Scientist: How does an antibody grip a surface that mixes acidic and basic side chains with exposed tyrosines? That is the problem at this site on an HTH arsR-type domain-containing protein from Bacillales.

The target sequence is: MMGAGSIIAVSRLVSLTSNRGVAYNQYMNWDNDAIFKALNDSTRRLILDELSERNEQTLYELTVRLITKHNLSITRQAIAKHISALEDAGLVKSEKKGKYRVIIFNNEPLKNLLKGWVE

The starting antibody Fv is: VH: QVQLQQSGPRLVRPSQTLSLTCAISGDSVSKSGLAWSWIRQSPSRGLEWLGRTFYQDDWFDDYAVSVKSRITVNPDTSRNQFTLQLNSVTPEDTALYYCARSEETEDFGNTSFQYWGQGTLVTVSS VL: QSALTQPASVSGSPGQSITISCTGTSSNVGRYNYVSWYQQHPDKAPKVLLYEDDKRASGVSSRFSGSKSGNTASLTISGLQAEDQADYHCSSPTRGLEDVFGGGTKLTVL

This is the structural model for those sequences.
Amino acid sequence: MMGAGSIIAVSRLVSLTSNRGVAYNQYMNWDNDAIFKALNDSTRRLILDELSERNEQTLYELTVRLITKHNLSITRQAIAKHISALEDAGLVKSEKKGKYRVIIFNNEPLKNLLKGWVE
Amino acid sequence: QVQLQQSGPRLVRPSQTLSLTCAISGDSVSKSGLAWSWIRQSPSRGLEWLGRTFYQDDWFDDYAVSVKSRITVNPDTSRNQFTLQLNSVTPEDTALYYCARSEETEDFGNTSFQYWGQGTLVTVSS
Amino acid sequence: QSALTQPASVSGSPGQSITISCTGTSSNVGRYNYVSWYQQHPDKAPKVLLYEDDKRASGVSSRFSGSKSGNTASLTISGLQAEDQADYHCSSPTRGLEDVFGGGTKLTVL
């Protein structure tokens, strides 16, 4: 839905409304600049798209889907680094299920960041 | 019982490719949930993990950043073995090389290296 | 220059307890519960002692125990015996799906 130009526009709009939106940050405590930096990568956006479509994937499942479904020439180590960057920004979390960890999309920071733009 | 038996040349000239083989008995290289690694040891750097290959519906490889541009780890299911190829070697690649098996029971984690080959001392010199 | 820091050497007398430390970062030791410890006698391959921070491998004496706090893992050997004289290595996975080792610790039993 939103393209690369939309990410730049969201960054500018957040800057213009930051004085009015101070109260929103007191409950979430996320770094808005870190969110924009994490989203400024096409592979990381594809990862979020995949997790939005099929949540709770392992690194293995996600890697296979990105390579086969999206035709990416990418290693699972590169995907793991992308997941770590998204995790640091609060956009994904991981949870242990049995012997595996699953990756979960956390869209709450985006909802709070974009409040007033898309609702 | 699981055994790992290494073979390969012990002397390699600079700029050439170092190639080692690890033959597996008591397991299958394609058994899901197992990973097959190369680890080297030198007095100056200690133990150094180089890379791995493993099968889970398809083959995957992970490589250490320090050698990523030069390394390939290949499985060979027909001979039940896996190989190390390290291109463009220098004298700093002189080390005792081990193959090892671990279990991939979690996608973000690796278990211990439970089985090791006997080691192959490879010297890189003119 | 090892990714994980271990003391270069440690010594003890028969019957004593000793502890070997392994210090990493929040990207390896502090992030995962997968520290492993290996014993290596001269001219032999390493042998796993502990995995998953504190679990003993099959056939390993209960004299070997592991613990971890923050970014530092520890191997404790109680009731030192002459055959415990060896090199000891720690390892951990990293956020980049690499495995990293400590520089190794030479244990001398005096």
């Amino acid at each position: 839905m939103m393209g690369a130009g939309s990410i730049i526009a969201v960054s500018r709009l957040v800057s213009l409304t930051s004085n009015r939106g101070v109260a929103y940050n007191q409950y979430m405590n996320w770094d808005n600049d870190a969110i924009f930096k994490a989203l400024n990568d096409s592979t990381r956006r594809l990862i979020l798209d995949e997790l939005s479509e099929r949540n709770e994937q392992t690194l293995y499942e996600l890697t296979v889907r990105l390579i086969t479904k999206h035709n990416l020439s990418i290693t699972r180590q590169a995907i793991a680094k992308h997941i770590s960057a998204l995790e640091d920004a609060g956009l994904v979390k991981s949870e242990k299920k049995g012997k595996y960890r699953v990756i979960i999309f956390n869209n709450e920071p985006l909802k709070n960041l974009l409040k007033g733009w898309v609702e | 019982q699981v055994q790992l038996q290494q073979s390969g040349p012990r002397l390699v000239r600079p700029s050439q490719t170092l190639s080692l083989t690890c033959a597996i008995s008591g397991d299958s290289v394609s058994k899901s949930g197992l990973a097959w690694s190369w680890i080297r040891q030198s007095p100056s750097r200690g133990l150094e993990w180089l890379g791995r290959t493993f099968y889970q519906d398809d083959w995957f490889d992970d490589y250490a950043v320090s050698v990523k541009s030069r390394i390939t780890v290949n499985p060979d299911t027909s001979r039940n073995q896996f190989t190390l190829q390290l291109n463009s070697v220098t004298p700093e690649d002189t080390a005792l090389y081990y193959c090892a098996r671990s279990e991939e029971t979690e996608d973000f984690g690796n278990t211990s290296f439970q089985y090791w080959g006997q080691g192959t001392l490879v010297t890189v010199s003119s | 220059q090892s990714a994980l820091t271990q003391p270069a050497s440690v010594s003890g007398s028969p019957g004593q307890s000793i502890t070997i430390s392994c210090t990493g970062t929040s990207s390896n030791v502090g992030r995962y519960n997968y520290v492993s410890w290996y014993q290596q006698h001269p001219d032999k391959a390493p042998k796993v002692l502990l995995y998953e921070d504190d679990k003993r491998a099959s056939g390993v004496s209960s004299r070997f125990s592991g613990s971890k706090s923050g970014n530092t893992a520890s191997l404790t050997i109680s009731g030192l015996q002459a055959e415990d004289q060896a090199d000891y290595h720690c390892s951990s996975p990293t956020r980049g799906l690499e495995d990293v080792f400590g520089g190794g610790t030479k244990l001398t039993v005096l």

Colleague: Every structure here is modelled, and every effect on binding is a computational judgment of the interface, not a measurement. Numbering is sequential along each chain, and each mutant is compared with the incumbent, the best design so far.

Scientist: What does heavy-chain F60G with light-chain L97N do?

Colleague: The starting design has no reliable pose, so neither Phe60 in CDR-H2 nor Leu97 in CDR-L3 has assignable contacts. The mutant ranks lower. Its placement is also uncertain; losing two hydrophobic side chains may matter, but their effects cannot be separated.

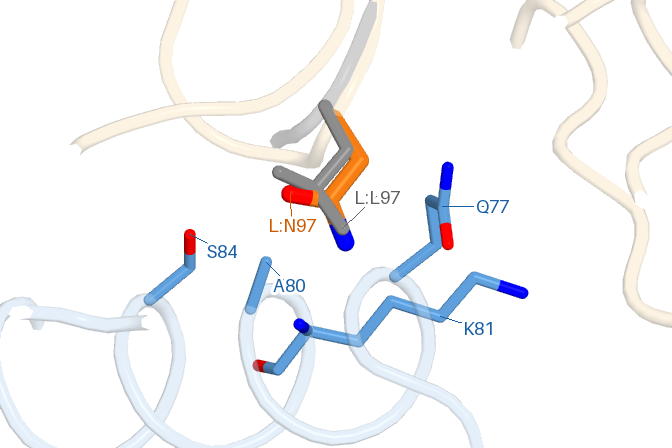
Light-chain L97N near target Gln77, Ala80, Lys81 and Ser84, with the old binder overlaid on the new pose, the old side chain gray, the new orange and target residues blue. The close-ups each come from a single predicted structure, whose polar contacts are dashed; the text follows the consensus of the predictions, so the two can differ.

Scientist: And heavy-chain Q56R with light-chain L97D?

Colleague: Gln56, in CDR-H2, likewise has no defined partners. The pair is computed to be unfavorable. No dependable pose emerges to show which change is responsible.

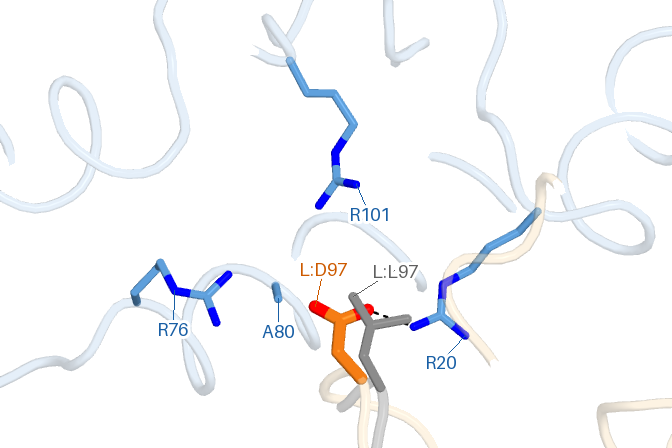
Light-chain L97D, overlaid in the new pose, with target Arg20, Arg76, Ala80 and Arg101.

Scientist: What about heavy-chain Q56N alone?

Colleague: This shortens the same unplaced glutamine by one carbon. It ranks lower, so the start remains the incumbent. The model is too uncertain to say why.

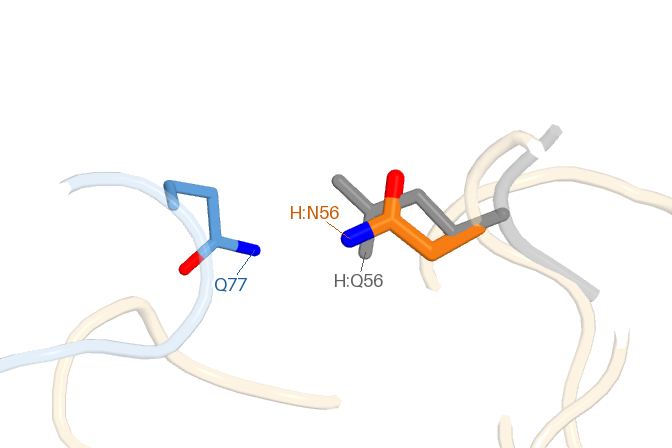
Heavy-chain Q56N, overlaid in the new pose, with target Gln77.

Scientist: How does light-chain N33D fare?

Colleague: Asn33, in CDR-L1, has no established contacts. The change is predicted to improve binding greatly and is carried forward. The complex now has a defined pose, with Asp33 forming a salt bridge to target Lys96. The two binder side chains are similar in shape, so the added charge probably explains the gain.

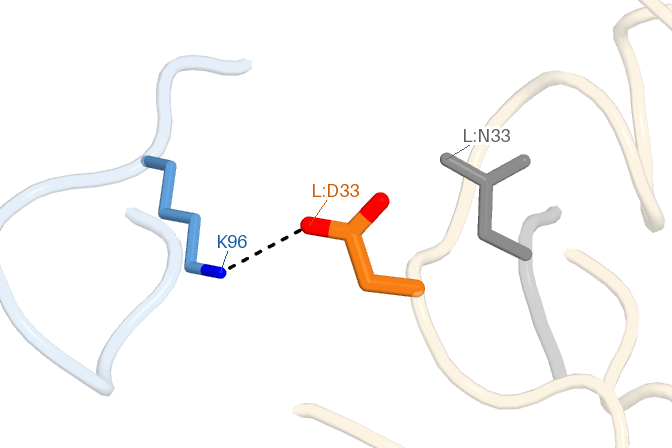
Light-chain N33D with target Lys96.

Scientist: What happens with light-chain R31K?

Colleague: Arg31, in the same loop, forms a salt bridge with target Glu87 and a backbone hydrogen bond to target Arg101. The mutant ranks far lower, and its pose becomes uncertain. Positive charge alone seems insufficient; arginine's reach and multiple hydrogen-bond donors probably matter.

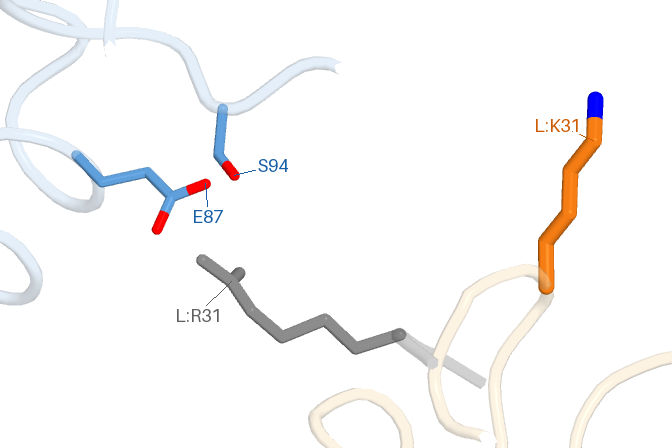
Light-chain R31K, overlaid in the earlier pose, with target Glu87 and Ser94.

Scientist: And heavy-chain E106V?

Colleague: Glu106, in CDR-H3, rests against target Tyr60 and Tyr100. The ranking is essentially unchanged, and the incumbent keeps glutamate. Valine retains the Tyr60 contact and makes a backbone hydrogen bond to target Arg76, suggesting that the acid is dispensable.

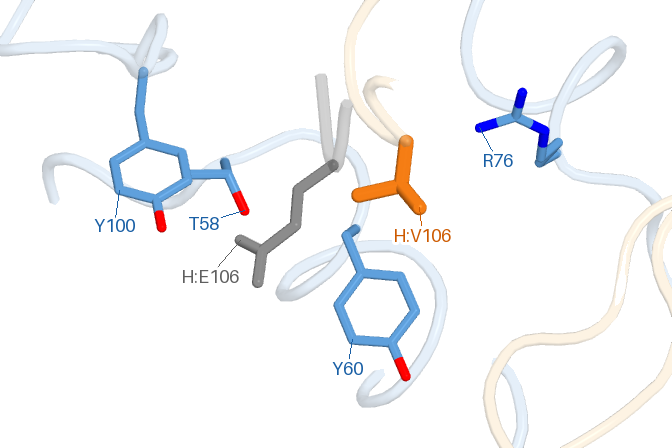
Heavy-chain E106V with target Thr58, Tyr60, Arg76 and Tyr100.

Scientist: What about heavy-chain D57Y with light-chain R31H?

Colleague: Asp57, in CDR-H2, hydrogen-bonds to target Tyr60, while Arg31 holds target Glu87 and Arg101. Together the changes are predicted to destabilize the complex severely. The binder shifts, Tyr57 only grazes Tyr60, and His31 has no consistent partner. Heavy-chain Phe54 and Glu104 meet target Tyr60 in place of heavy-chain Phe60, and heavy-chain Asp107 loses target Thr58 and Leu59. Given the lysine mutant, losing arginine plausibly contributes, though neither change is isolated.

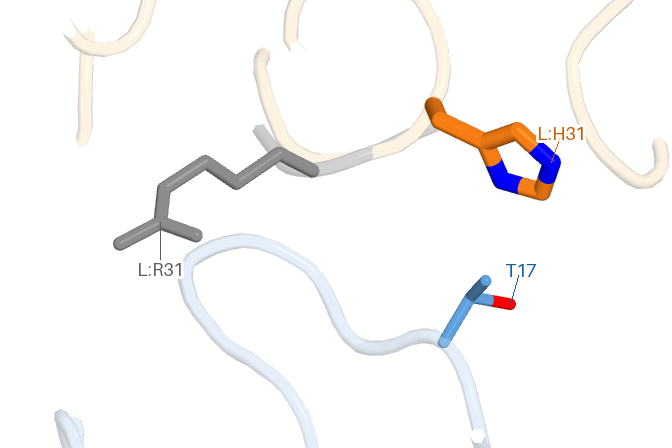
Light-chain R31H, overlaid in the new pose, with target Thr17.

Scientist: How does light-chain V29I/G96D compare?

Colleague: Val29, in CDR-L1, makes no lasting target contact; Gly96, in CDR-L3, has a backbone hydrogen bond to target Gln77. The mutant ranks higher and becomes the incumbent. Ile29 still lacks a steady partner, Asp96 keeps the backbone bond, and light-chain Arg95 gains a hydrogen bond to target Ser84. The benefit may come through loop shape, from either change or both.

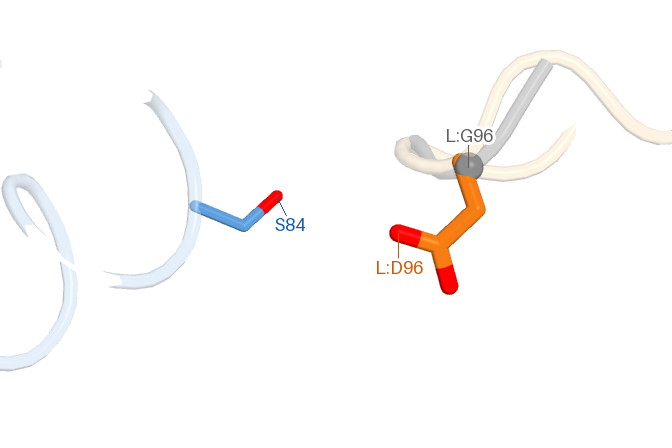
Light-chain G96D with target Ser84.

Scientist: What does light-chain L97W do?

Colleague: Leu97 nestles among target Leu59, Arg76, Gln77 and Ala80. Tryptophan is computed to be strongly unfavorable. It touches the first three and hydrogen-bonds to the Arg76 backbone, but loses Ala80. The bulky ring probably fits this spot less well than leucine.

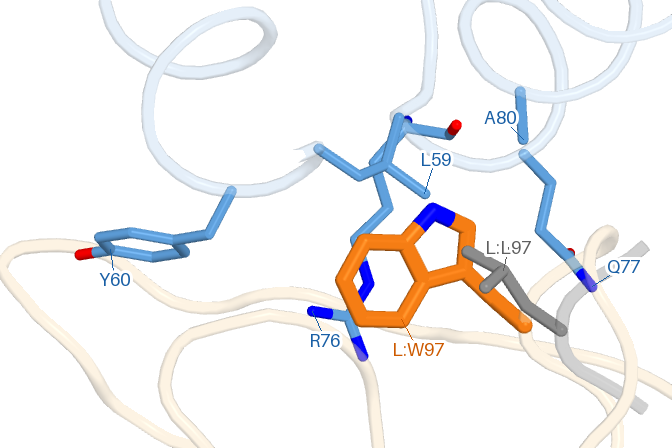
Light-chain L97W with target Leu59, Tyr60, Arg76, Gln77 and Ala80.

Scientist: And heavy-chain D57V?

Colleague: This removes the aspartate that hydrogen-bonds to target Tyr60. The predicted effect is about neutral, and the change is not kept. Valine only brushes the tyrosine, so that bond apparently adds little.

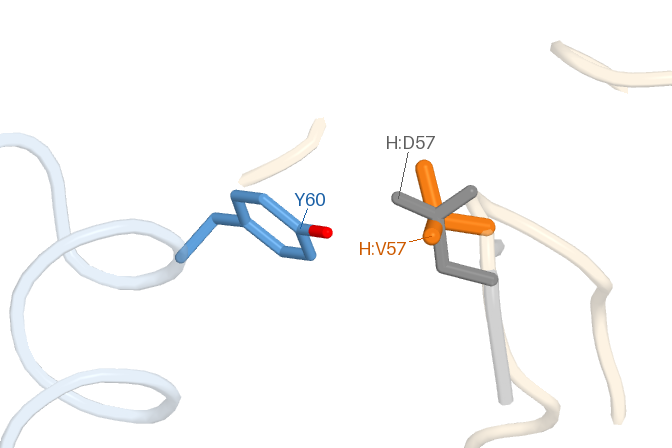
Heavy-chain D57V with target Tyr60.

Scientist: What about heavy-chain Q56R on its own?

Colleague: In the incumbent, Gln56 lies against target Tyr60. Arginine is predicted to stabilize the complex and is carried forward. It touches the same tyrosine, so the contacts offer no clear explanation, though its flat, charged end may suit an aromatic ring. Its earlier appearance, with light-chain L97D in the starting design, could not reveal its individual effect.

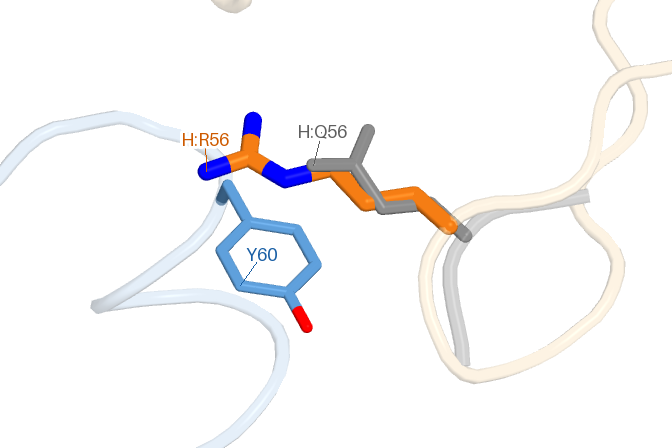
Heavy-chain Q56R with target Tyr60.

Scientist: How does heavy-chain R56N fare?

Colleague: It replaces that arginine beside target Tyr60, and is predicted to impair binding. Asn56 still touches the ring, but heavy-chain Phe60 no longer does, and light-chain Arg31 loses a hydrogen bond to target Ser94. New CDR-H3 contacts, including a salt bridge from heavy-chain Glu104 to target Arg76, apparently fail to compensate. Asparagine also trails glutamine in the starting design, suggesting that length helps here.

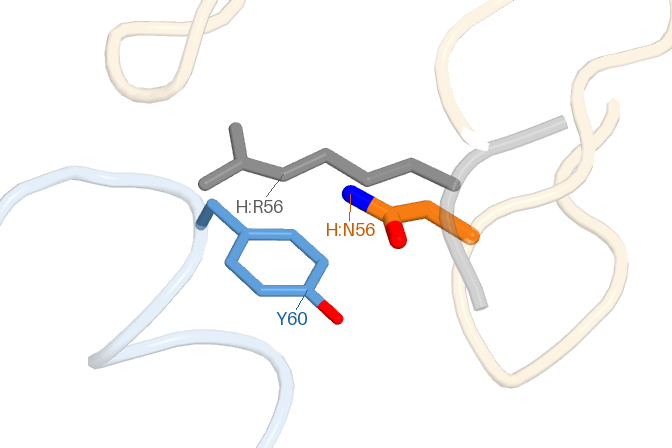
Heavy-chain R56N with target Tyr60.

Scientist: What happens with light-chain R95W?

Colleague: Arg95, in CDR-L3, forms salt bridges with target Glu87 and Asp88 and hydrogen-bonds to target Ser84. The mutant ranks far lower. Tryptophan lies against target Lys81 and Ser84, and heavy-chain Asp62 loses its packing against target Arg76. A neutral ring probably cannot replace a cation beside two acids.

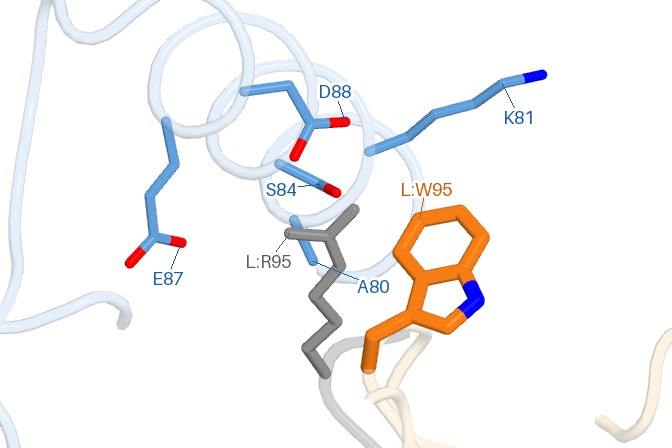
Light-chain R95W with target Ala80, Lys81, Ser84, Glu87 and Asp88.

Scientist: And light-chain D33I?

Colleague: Asp33 pairs with target Lys96. Isoleucine is computed to be highly unfavorable. The binder moves, placing Ile33 against target Ile67. Light-chain Arg31 loses its bonds to target Glu87 and Ser94, and heavy-chain Phe60 leaves target Tyr60. With asparagine also ranking far below aspartate, the salt bridge appears to anchor the whole pose.

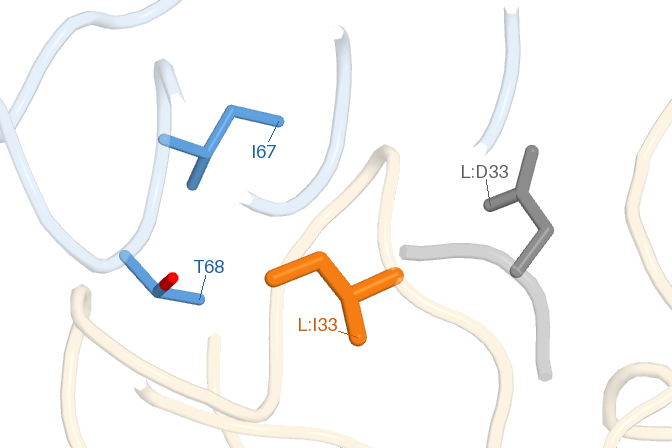
Light-chain D33I, overlaid in the new pose, with target Ile67 and Thr68.

Scientist: Which design ranks highest overall?

Colleague: The one carrying heavy-chain Q56R and light-chain V29I/N33D/G96D. It ranks far above the start, with a confidently predicted interface.

Its sequence is: VH: QVQLQQSGPRLVRPSQTLSLTCAISGDSVSKSGLAWSWIRQSPSRGLEWLGRTFYRDDWFDDYAVSVKSRITVNPDTSRNQFTLQLNSVTPEDTALYYCARSEETEDFGNTSFQYWGQGTLVTVSS VL: QSALTQPASVSGSPGQSITISCTGTSSNIGRYDYVSWYQQHPDKAPKVLLYEDDKRASGVSSRFSGSKSGNTASLTISGLQAEDQADYHCSSPTRDLEDVFGGGTKLTVL

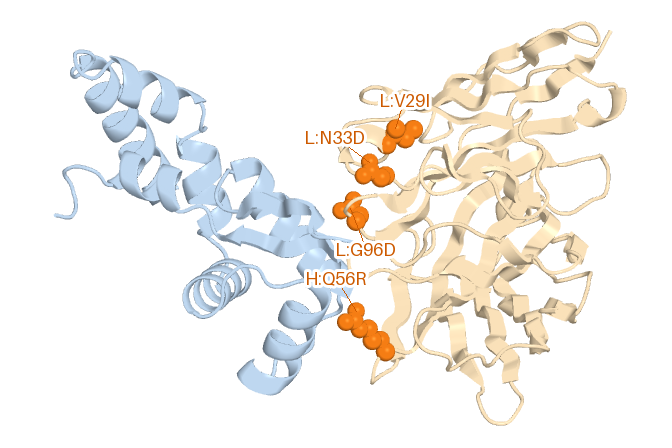
The whole final complex, with the target pale blue, the binder pale orange and side chains differing from the start as orange spheres.

Scientist: So what does this target want from a binder?

Colleague: The predictions favor matched charges on the light chain: Asp33 for target Lys96, Arg31 for target Glu87, and Arg95 for target Glu87 and Asp88. They favor a medium-sized hydrophobic residue, light-chain Leu97, near target Leu59 and Ala80, and support light-chain Ile29 and Asp96 as a pair.

Around target Tyr60, the preferred model places long heavy-chain Arg56 and aromatic heavy-chain Phe60, although the latter is never changed alone. Heavy-chain Asp62 pairs with target Arg76, while heavy-chain positions 57 and 106 tolerate valine.

The predictions argue against shortening heavy-chain residue 56, putting tryptophan at light-chain position 97, or removing the charges at light-chain positions 31, 33 and 95. At light-chain position 31, even lysine is computed to be a poor substitute, so shape appears to matter alongside charge.